# Fitting a minibinder to TraC

Covering an oily patch on a protein takes side chains of the right shape, and the charged residues around it still need water or a polar partner. That is the problem at this site on TraC, a conjugative transfer protein from an IncI1 plasmid of *Escherichia coli*. Aromatic side chains from helices and strands lie among glutamates and arginines, and an 81-residue minibinder meets them mainly with two helices.

The target sequence: MFRFRAALGKLQKAGWRTYVCPWPERVFNESIERACSGKRHLLQLSRTEECFLPTGDMRAPVTLQLITPLHRKTMQLLETAELIFSDEGFQVVRGYEHQFGIERRETLFHTLFIGLPSLPEDVWGATQEQTTITLH

The starting binder: FGQFYLFMLRYIERAIAKDPKKIDLDQLRSDFAFILRGMRHEAARDIRFNGGDPAEADREIERVERRMRRAIRIVERAHAQ

Structure prediction before any mutation:
């Protein structure tokens, strides 16, 4: 857990606005509305207590939703975020990617699953099966 | 479970209510497909890790699907005017 929080701190220093579950609906609304001004948001979708035991040991991967503007440098921002978690010793599994643009606003949603490589194979296997379905 | 995707659905429903003629139907269907995929992933995770009830998950997803079909009909009706 401490390494995960350290990674979030590094992302905040890199300009990401990070929010830990639970967060209110206004956080979602702002993440969409501020993406057009170049703001980057990371929303934790899974509750911390679902992912970490009281000891701080990880029990399940954390699901993150990255929300960015659709911009030519967006892939650099996403790669930097992935590297920050990787540098803290996490395995990063890419999930779904989606371009959201319901009201002329164009934002990129990028789902990440973040966990320790030591997590049991059946835990990782379930997560990876969901993510690889979309890649076929 | 699925709170991100439920907020996304509410955001879309509000946008439709404001001006359904401005909504691109292809984009709407794409957004709904993404929401359903995410809801199903989170339901599977809830069942596996939190003891979630599959029947409750199915009912919630069915409610979401009904909201999506209603939203599509509203946009289609507005485009036909």

All structures and outcomes here come from computational prediction and may not reflect real binding. Each trial mutates the working design, meaning the best binder so far, and is compared with it.

## The first helix and the loop after the second

The binder's Phe7 rests against the target's Trp23, Pro24, Glu25 and Phe28. Is Phe7→Trp a neutral change for predicted binding? No, it is computed to be detrimental. Tryptophan touches the same residues, so the contacts don't explain the loss, though the larger ring may fit less comfortably. Phe7 stays.

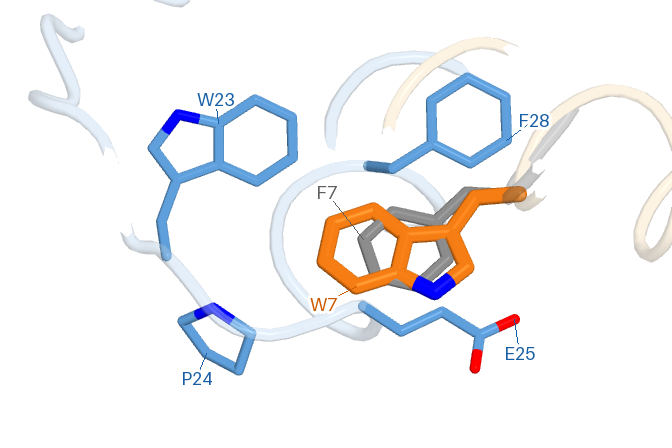
Phe7→Trp beside Trp23, Pro24, Glu25 and Phe28, with the old side chain in gray, the new one in orange and target residues in blue. In every panel, a dashed line is a polar contact in that particular model; only those that persist from model to model count as bonds in the text.

Asn50, in the loop after the binder's second helix, hydrogen-bonds to and lies against the target's Glu50. True or false: with Asn50→Phe, the binder is expected to hold on less well. False, predicted binding improves. The ring gives up the hydrogen bond but spreads across the target's Glu50, Arg59 and Ala60. Even charged side chains have hydrocarbon stems, and covering these probably repays the loss of an exposed polar bond. Phe50 joins the working design.

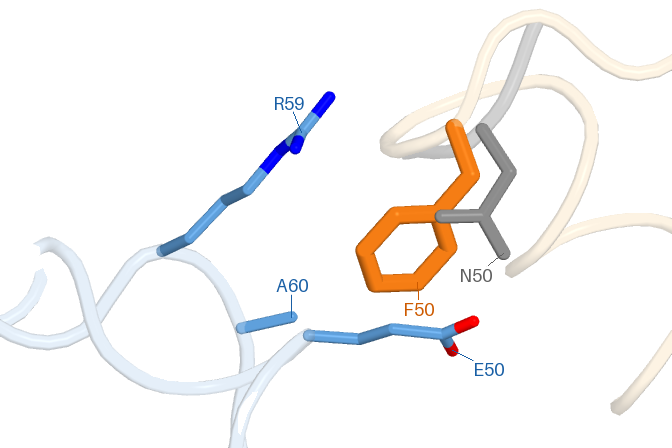
Asn50→Phe with the target's Glu50, Arg59 and Ala60.

## The second helix and the edges of the site

The binder's Asp31 hydrogen-bonds to the target's His98 and touches Phe100. Its Phe49 makes a backbone hydrogen bond with the target's Arg59 and contacts Ala60 and Val123. Is Asp31→Ser + Phe49→Tyr predicted to bind less well? No, comparable binding is expected. Serine preserves the aspartate's contacts, while tyrosine keeps the phenylalanine's and adds the target's Pro61. Both seem able to do the old jobs, but neither is adopted.

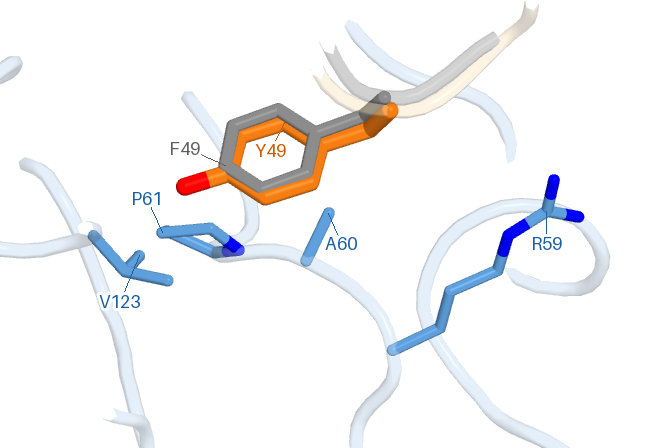
Phe49→Tyr with the target's Arg59, Ala60, Pro61 and Val123.

Lys18 on the binder's first helix only grazes the target's Glu103, and Ala33 on the second has no consistent partner. Does Lys18→Val + Ala33→Arg hurt modelled binding? No, predicted binding is essentially unchanged. Neither new side chain settles on the target, which suggests that both positions are peripheral. The pair is dropped.

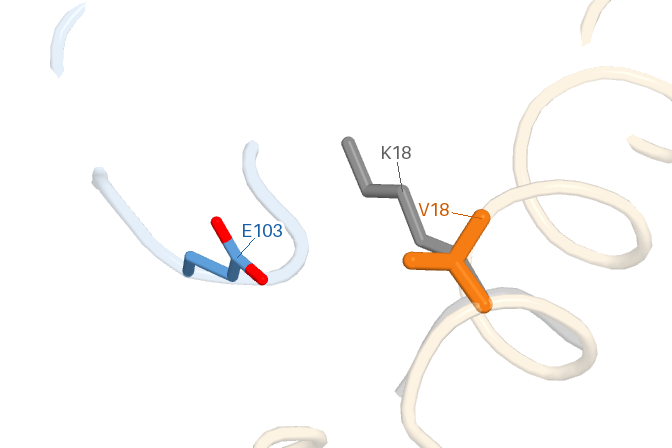
Lys18→Val near the target's Glu103.

The binder's Ser30 just brushes the target's His98. Is Ser30→Glu neutral? Yes, it is predicted to be. The glutamate forms a salt bridge with the target's Arg105, but a few contacts fade elsewhere, and an exposed ion pair often gains little over leaving both charges in water. Ser30 is retained.

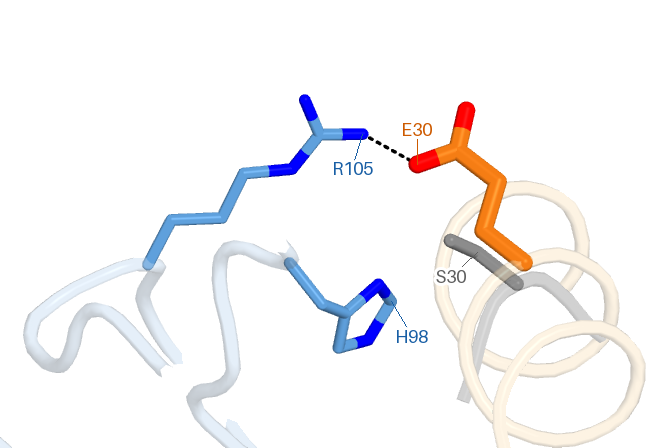
Ser30→Glu with the target's His98 and Arg105.

Phe1, at the binder's N-terminus, has no lasting contact with the target. True or false: Phe1→Met weakens predicted binding. False, the modelled binding gets better. Methionine finds no steady partner either, so local contacts offer no explanation. Farther away, the binder's Arg37 gains a hydrogen bond to the backbone of the target's Ile133, though it is unclear whether that matters. Met1 is carried forward.

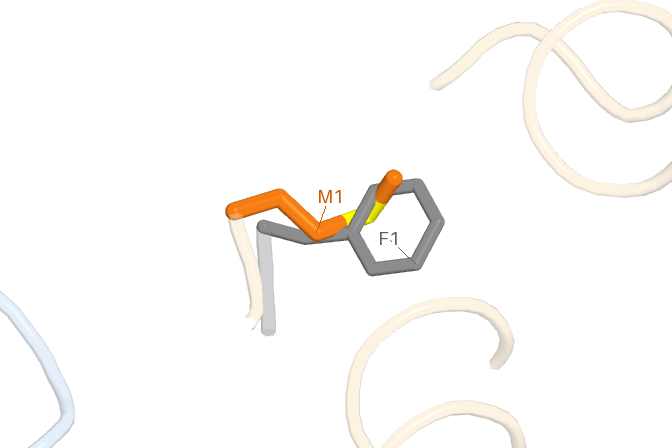
Phe1→Met, with no target residue close enough to be drawn.

## The aromatic patch and its polar rim

The binder's Phe4 nestles among the target's Trp23, Phe28, Leu43, Leu45, Gln65, Ile67 and Phe109, while Asp31 meets His98 and Phe100. Would one expect Phe4→Leu + Asp31→Asn to bind less well? No, the prediction is about level. Leucine holds on to the target's Trp23, Phe28, Leu45 and Gln65 but loses the rest. Asparagine keeps the aspartate's contacts and adds a hydrogen bond to the backbone of the target's Gly101. Leucine may fill enough of the pocket, or asparagine may offset a loss. The working design takes neither.

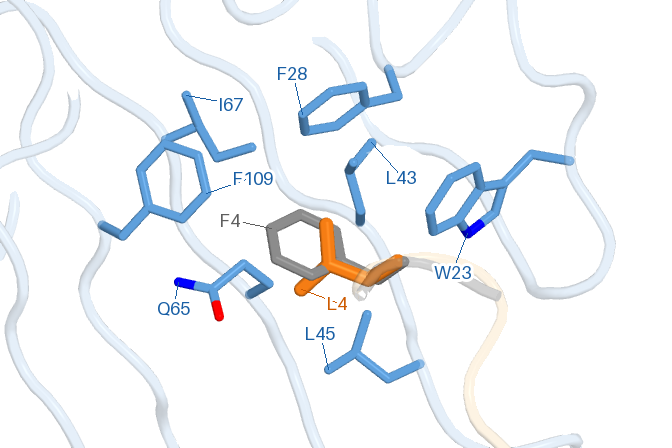
Phe4→Leu among the target's Trp23, Phe28, Leu43, Leu45, Gln65, Ile67 and Phe109.

Arg14 on the binder's first helix forms a salt bridge with the target's Glu25 and a hydrogen bond with Asn29. Does Arg14→Gln hurt? No, computed binding hardly moves. Glutamine makes no regular contact with the target, so those attractive-looking bonds appear dispensable, perhaps because water can stand in for them. Arg14 remains.

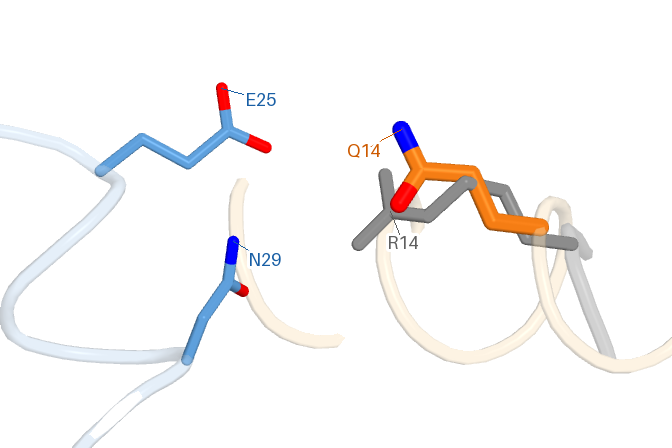
Arg14→Gln with the target's Glu25 and Asn29.

## Along the second helix

The binder's Glu42 skims the target's Leu45 and Thr63. Its Arg48 engages the target's Asp122 through both a salt bridge and a hydrogen bond to the backbone, and leans on Ala126. Is Glu42→Arg + Arg48→Met a neutral change? Yes, in the prediction. Arg42 finds no stable partner, and Met48 keeps only the Ala126 contact. Here is another salt bridge that seems optional, at least in this combination. The pair is set aside.

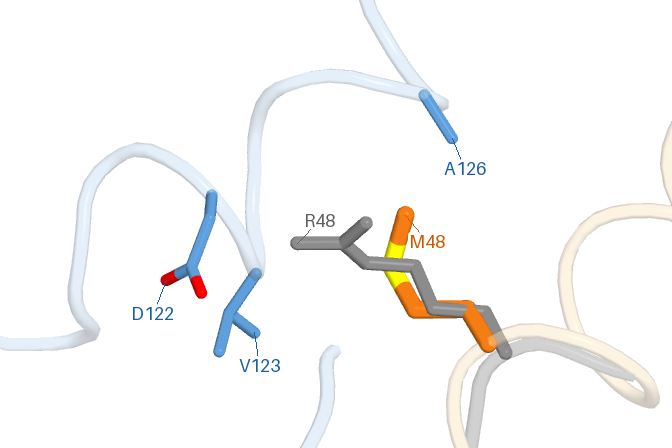
Arg48→Met with the target's Asp122, Val123 and Ala126.

In the working design, the binder's Ala33 now touches Leu135 near the target's C-terminus. True or false: Ala33→Ser reduces computed binding. False, the variant is predicted to bind just as well. Serine loses that contact, but a lone methyl group against the end of a chain probably contributes little. Ala33 stays.

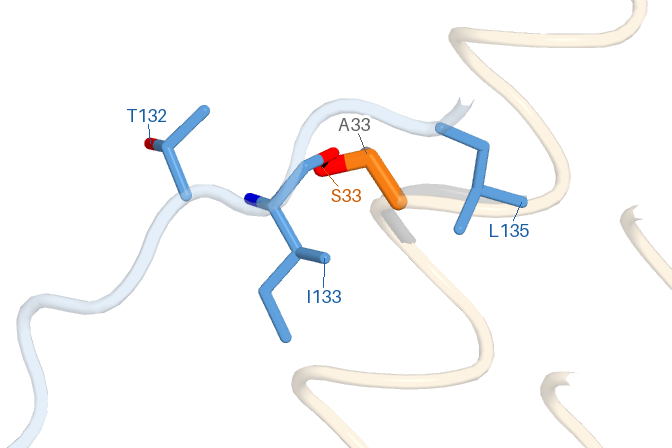
Ala33→Ser near the target's Thr132, Ile133 and Leu135.

The binder's Gln27 hydrogen-bonds to the backbone of the target's Gln99 and rests on Gly101. Is poorer binding predicted with Gln27→Ile? No, similar binding is expected. Isoleucine cannot make the side-chain hydrogen bond but still covers Gly101, which may be enough here. The mutation is not kept.

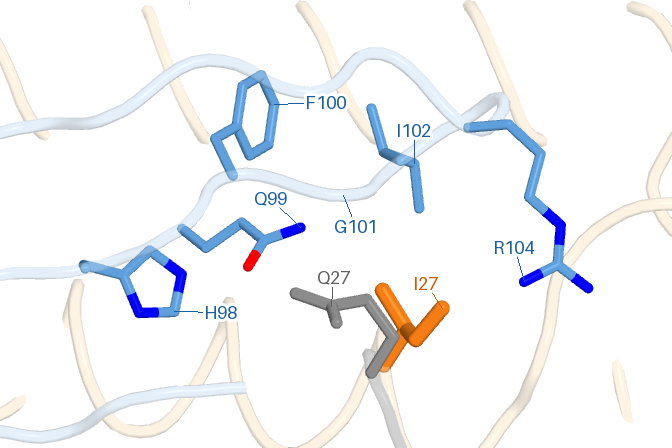
Gln27→Ile beside the target's stretch from His98 to Ile102, and Arg104.

## Around the target's Glu25 and Glu103

The binder's Arg14 still pairs with the target's Glu25 and Asn29. Does Arg14→Leu hurt modelled binding? Yes, predicted binding is far worse, and the binder can no longer be placed on the target with confidence. Losing the salt bridge is unlikely to be the whole cause, since glutamine loses it too. More plausibly, a branched hydrocarbon crowds these polar groups or shields them from water while offering no hydrogen bond. Arg14 is kept.

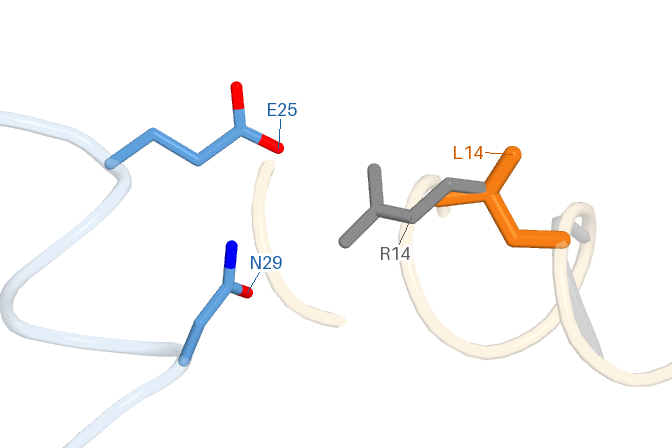
Arg14→Leu, laid onto the earlier design's pose, with the target's Glu25 and Asn29.

Lys22, in the loop between the binder's first two helices, has no regular partner, and Ser30 lightly touches the target's His98. Is Lys22→Arg + Ser30→Glu neutral? No, it is predicted to be beneficial. Arg22 forms a salt bridge with the target's Glu103, while Glu30 only brushes His98 this time. Nearby, the binder's Ala15 picks up the target's Ile102, and its Gln27 picks up Arg105. The pair may seat the binder better against this target loop. Glu30 alone was neutral in an earlier design, but Arg22 has no trial of its own, so the credit stays with the pair. Both enter the working design.

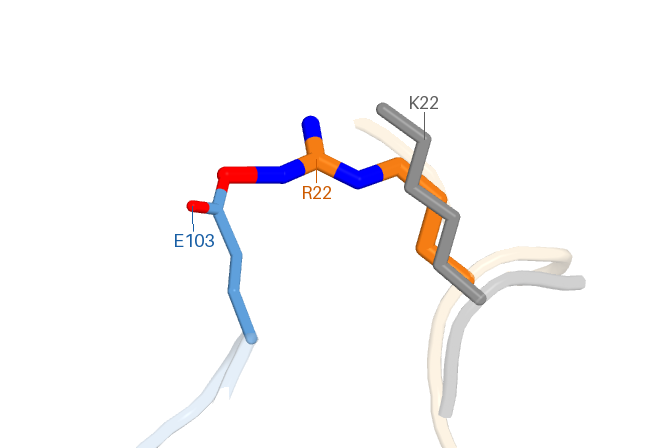
Lys22→Arg with the target's Glu103.

## The N-terminus and the central face

The binder's Met1 now makes glancing contact with the target's Leu45 and Ser46. True or false: Met1→Arg is predicted to loosen the binder's hold. False, modelled binding is about the same. Arginine does not settle on the target. Since it matches methionine with so little contact, direct packing is an unlikely explanation for the earlier gain at this position. Met1 stays.

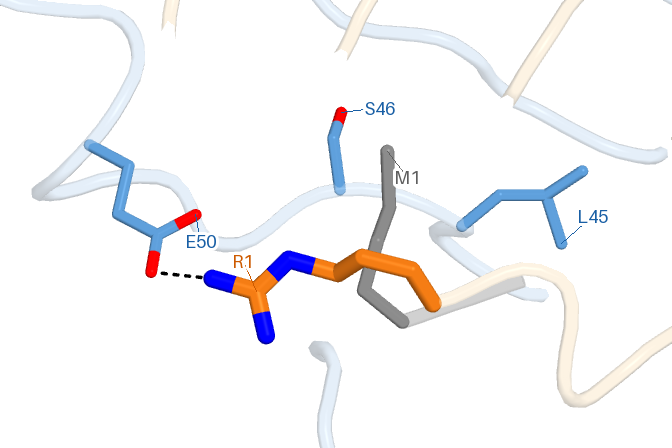
Met1→Arg near the target's Leu45, Ser46 and Glu50.

Phe34 on the binder's second helix lies against the target's His98 and Phe109. Would one expect Phe34→Leu to bind less well? Yes, predicted binding is weaker. Leucine keeps both neighbors and also reaches the target's Tyr96, but the binder's Arg22 loses its salt bridge and Gln27 its backbone hydrogen bond to the target's Arg105. A flat ring probably suits these aromatic partners better than a branched chain, and may help position the rest of the helix. Phe34 is retained.

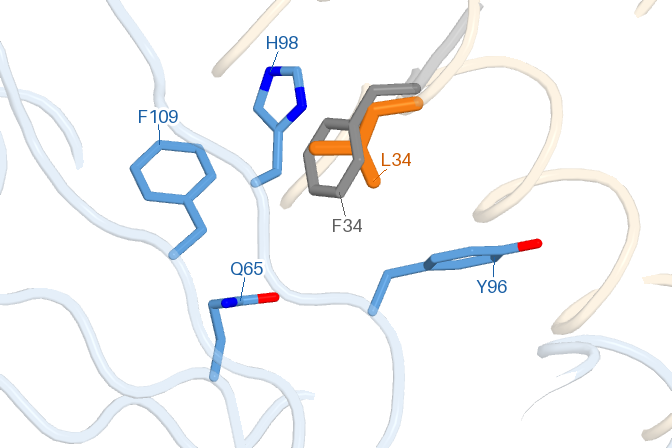
Phe34→Leu with the target's Gln65, Tyr96, His98 and Phe109.

Back on the binder's first helix, Arg14 holds the target's Glu25 and Asn29. Does Arg14→Lys hurt? No, predicted binding is essentially unchanged, although lysine makes only slight contact with Glu25. Together with glutamine and leucine, this suggests that the position needs a flexible, polar side chain more than any particular bond. The working design keeps arginine.

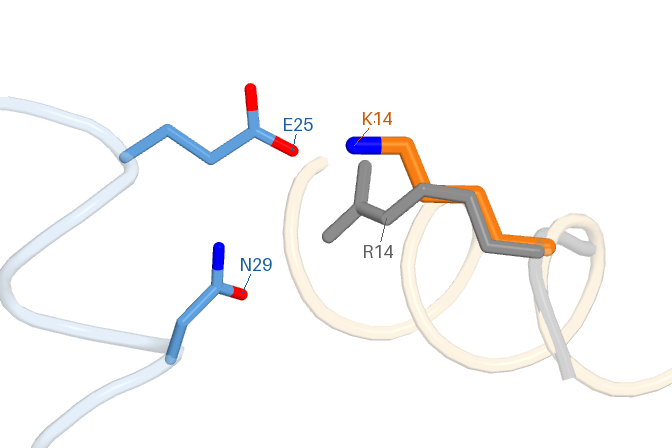
Arg14→Lys with the target's Glu25 and Asn29.

The binder's Tyr11 spans the target's Phe28, Asn29, Ile32, Phe100 and Ile102, while Phe34 meets His98 and Phe109. Is Tyr11→Phe + Phe34→Gln a neutral change? No, it is predicted to be severely detrimental, and no reliable bound structure emerges. Putting a polar amide among aromatic rings is a plausible cause, given that even leucine falls short at position 34. The missing tyrosine hydroxyl could also matter, and this trial cannot separate the two. Both are discarded.

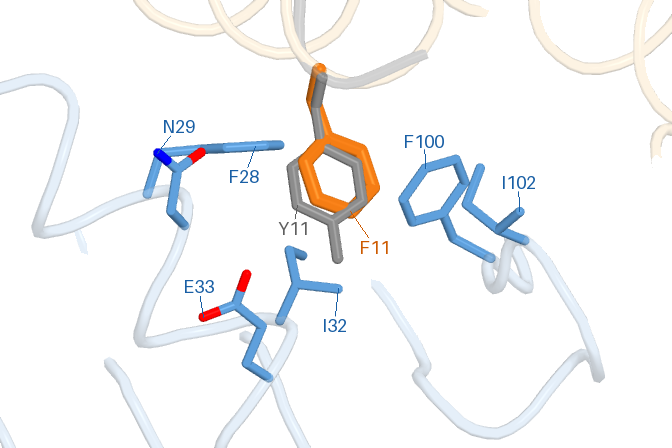
Tyr11→Phe, laid onto the earlier design's pose, with the target's Phe28, Asn29, Ile32, Glu33, Phe100 and Ile102.

The binder's Met8 sits among the target's Phe28, Phe100 and Phe109, and its Phe50 covers the target's Glu50 and Arg59. True or false: Met8→Asn + Phe50→Tyr weakens computed binding. True, predicted binding drops sharply, and the binder's position becomes uncertain. A short, polar asparagine would likely be a poor replacement for methionine among phenylalanines, but a contribution from Tyr50 cannot be excluded. Neither is carried forward.

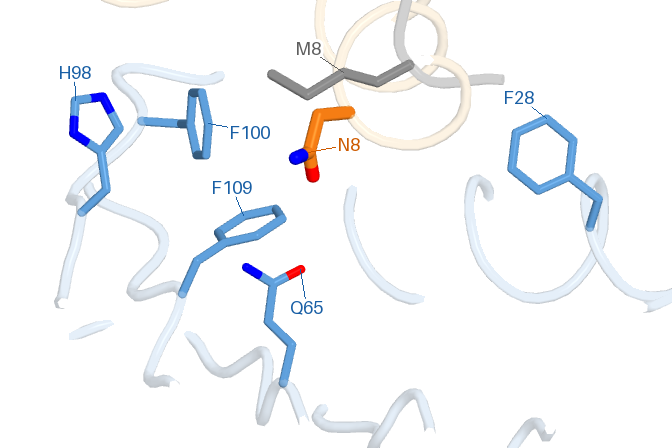
Met8→Asn with the target's Phe28, Gln65, His98, Phe100 and Phe109.

The binder's Phe4 still fills the pocket lined by the target's Trp23, Phe28, Leu43, Leu45, Gln65, Ile67 and Phe109. Is the Phe4→Val variant expected to bind less well? Yes, predicted binding is much weaker. Valine reaches only Trp23, Phe28 and Leu45. It is shorter than the leucine tolerated alongside Asn31 and less suited to a helix, so it probably leaves too much of the pocket empty and may unsettle the helix's start. Phe4 stays.

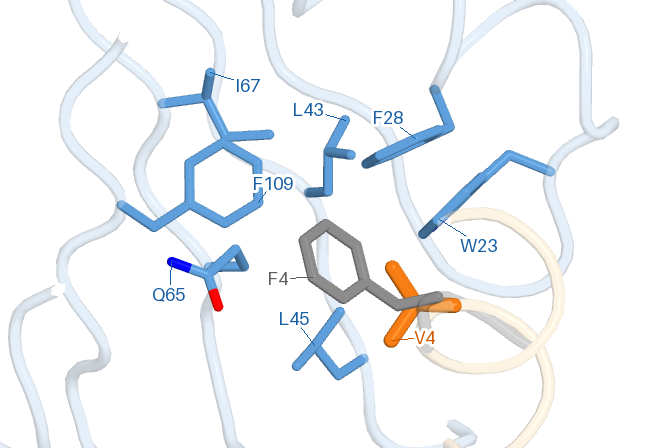
Phe4→Val among the target's Trp23, Phe28, Leu43, Leu45, Gln65, Ile67 and Phe109.

## What TraC wants from a binder

The best design carries Phe1→Met + Lys22→Arg + Ser30→Glu + Asn50→Phe. It is predicted to bind far better than the starting binder, with a confidently modelled interface.

Its sequence: MGQFYLFMLRYIERAIAKDPKRIDLDQLREDFAFILRGMRHEAARDIRFFGGDPAEADREIERVERRMRRAIRIVERAHAQ

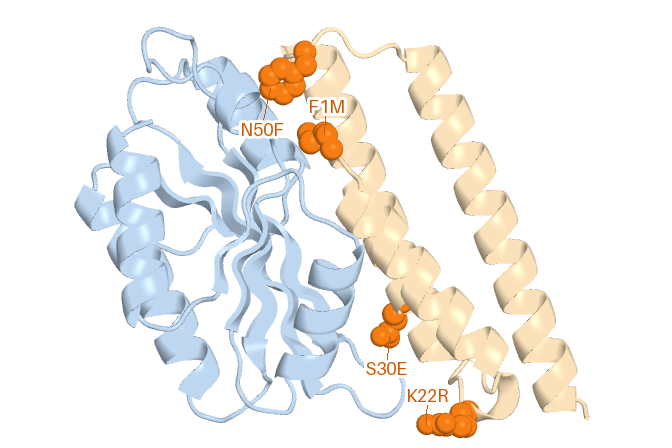
The final complex, with the target in pale blue, the binder in pale orange and the side chains that differ from the start as orange spheres.

The predictions favor a well-fitted hydrophobic center. Binder positions 4, 7, 8, 11 and 34 carry it, covering the target's Trp23, Phe28, Phe100, Phe109 and their neighbors. Position 4 wants a large hydrophobic side chain, and phenylalanine fares better than tryptophan at 7 or leucine at 34. Met8 and Tyr11 look worth keeping, though each was changed only as part of a pair.

At the edges, the predictions favor phenylalanine over asparagine at binder position 50, methionine over phenylalanine at 1, and Arg22 together with Glu30. Position 14 does well with arginine, lysine or glutamine, and every residue tried at 31 can hydrogen-bond to the target's His98. Positions 18, 27, 33, 42 and 48 appear forgiving, and an exposed salt bridge is no guarantee of a gain.

What the predictions warn against is underfilling the pocket at binder position 4, putting leucine beside the target's Glu25 and Asn29, and, less certainly, bringing polar amides into the aromatic center at 8 or 34.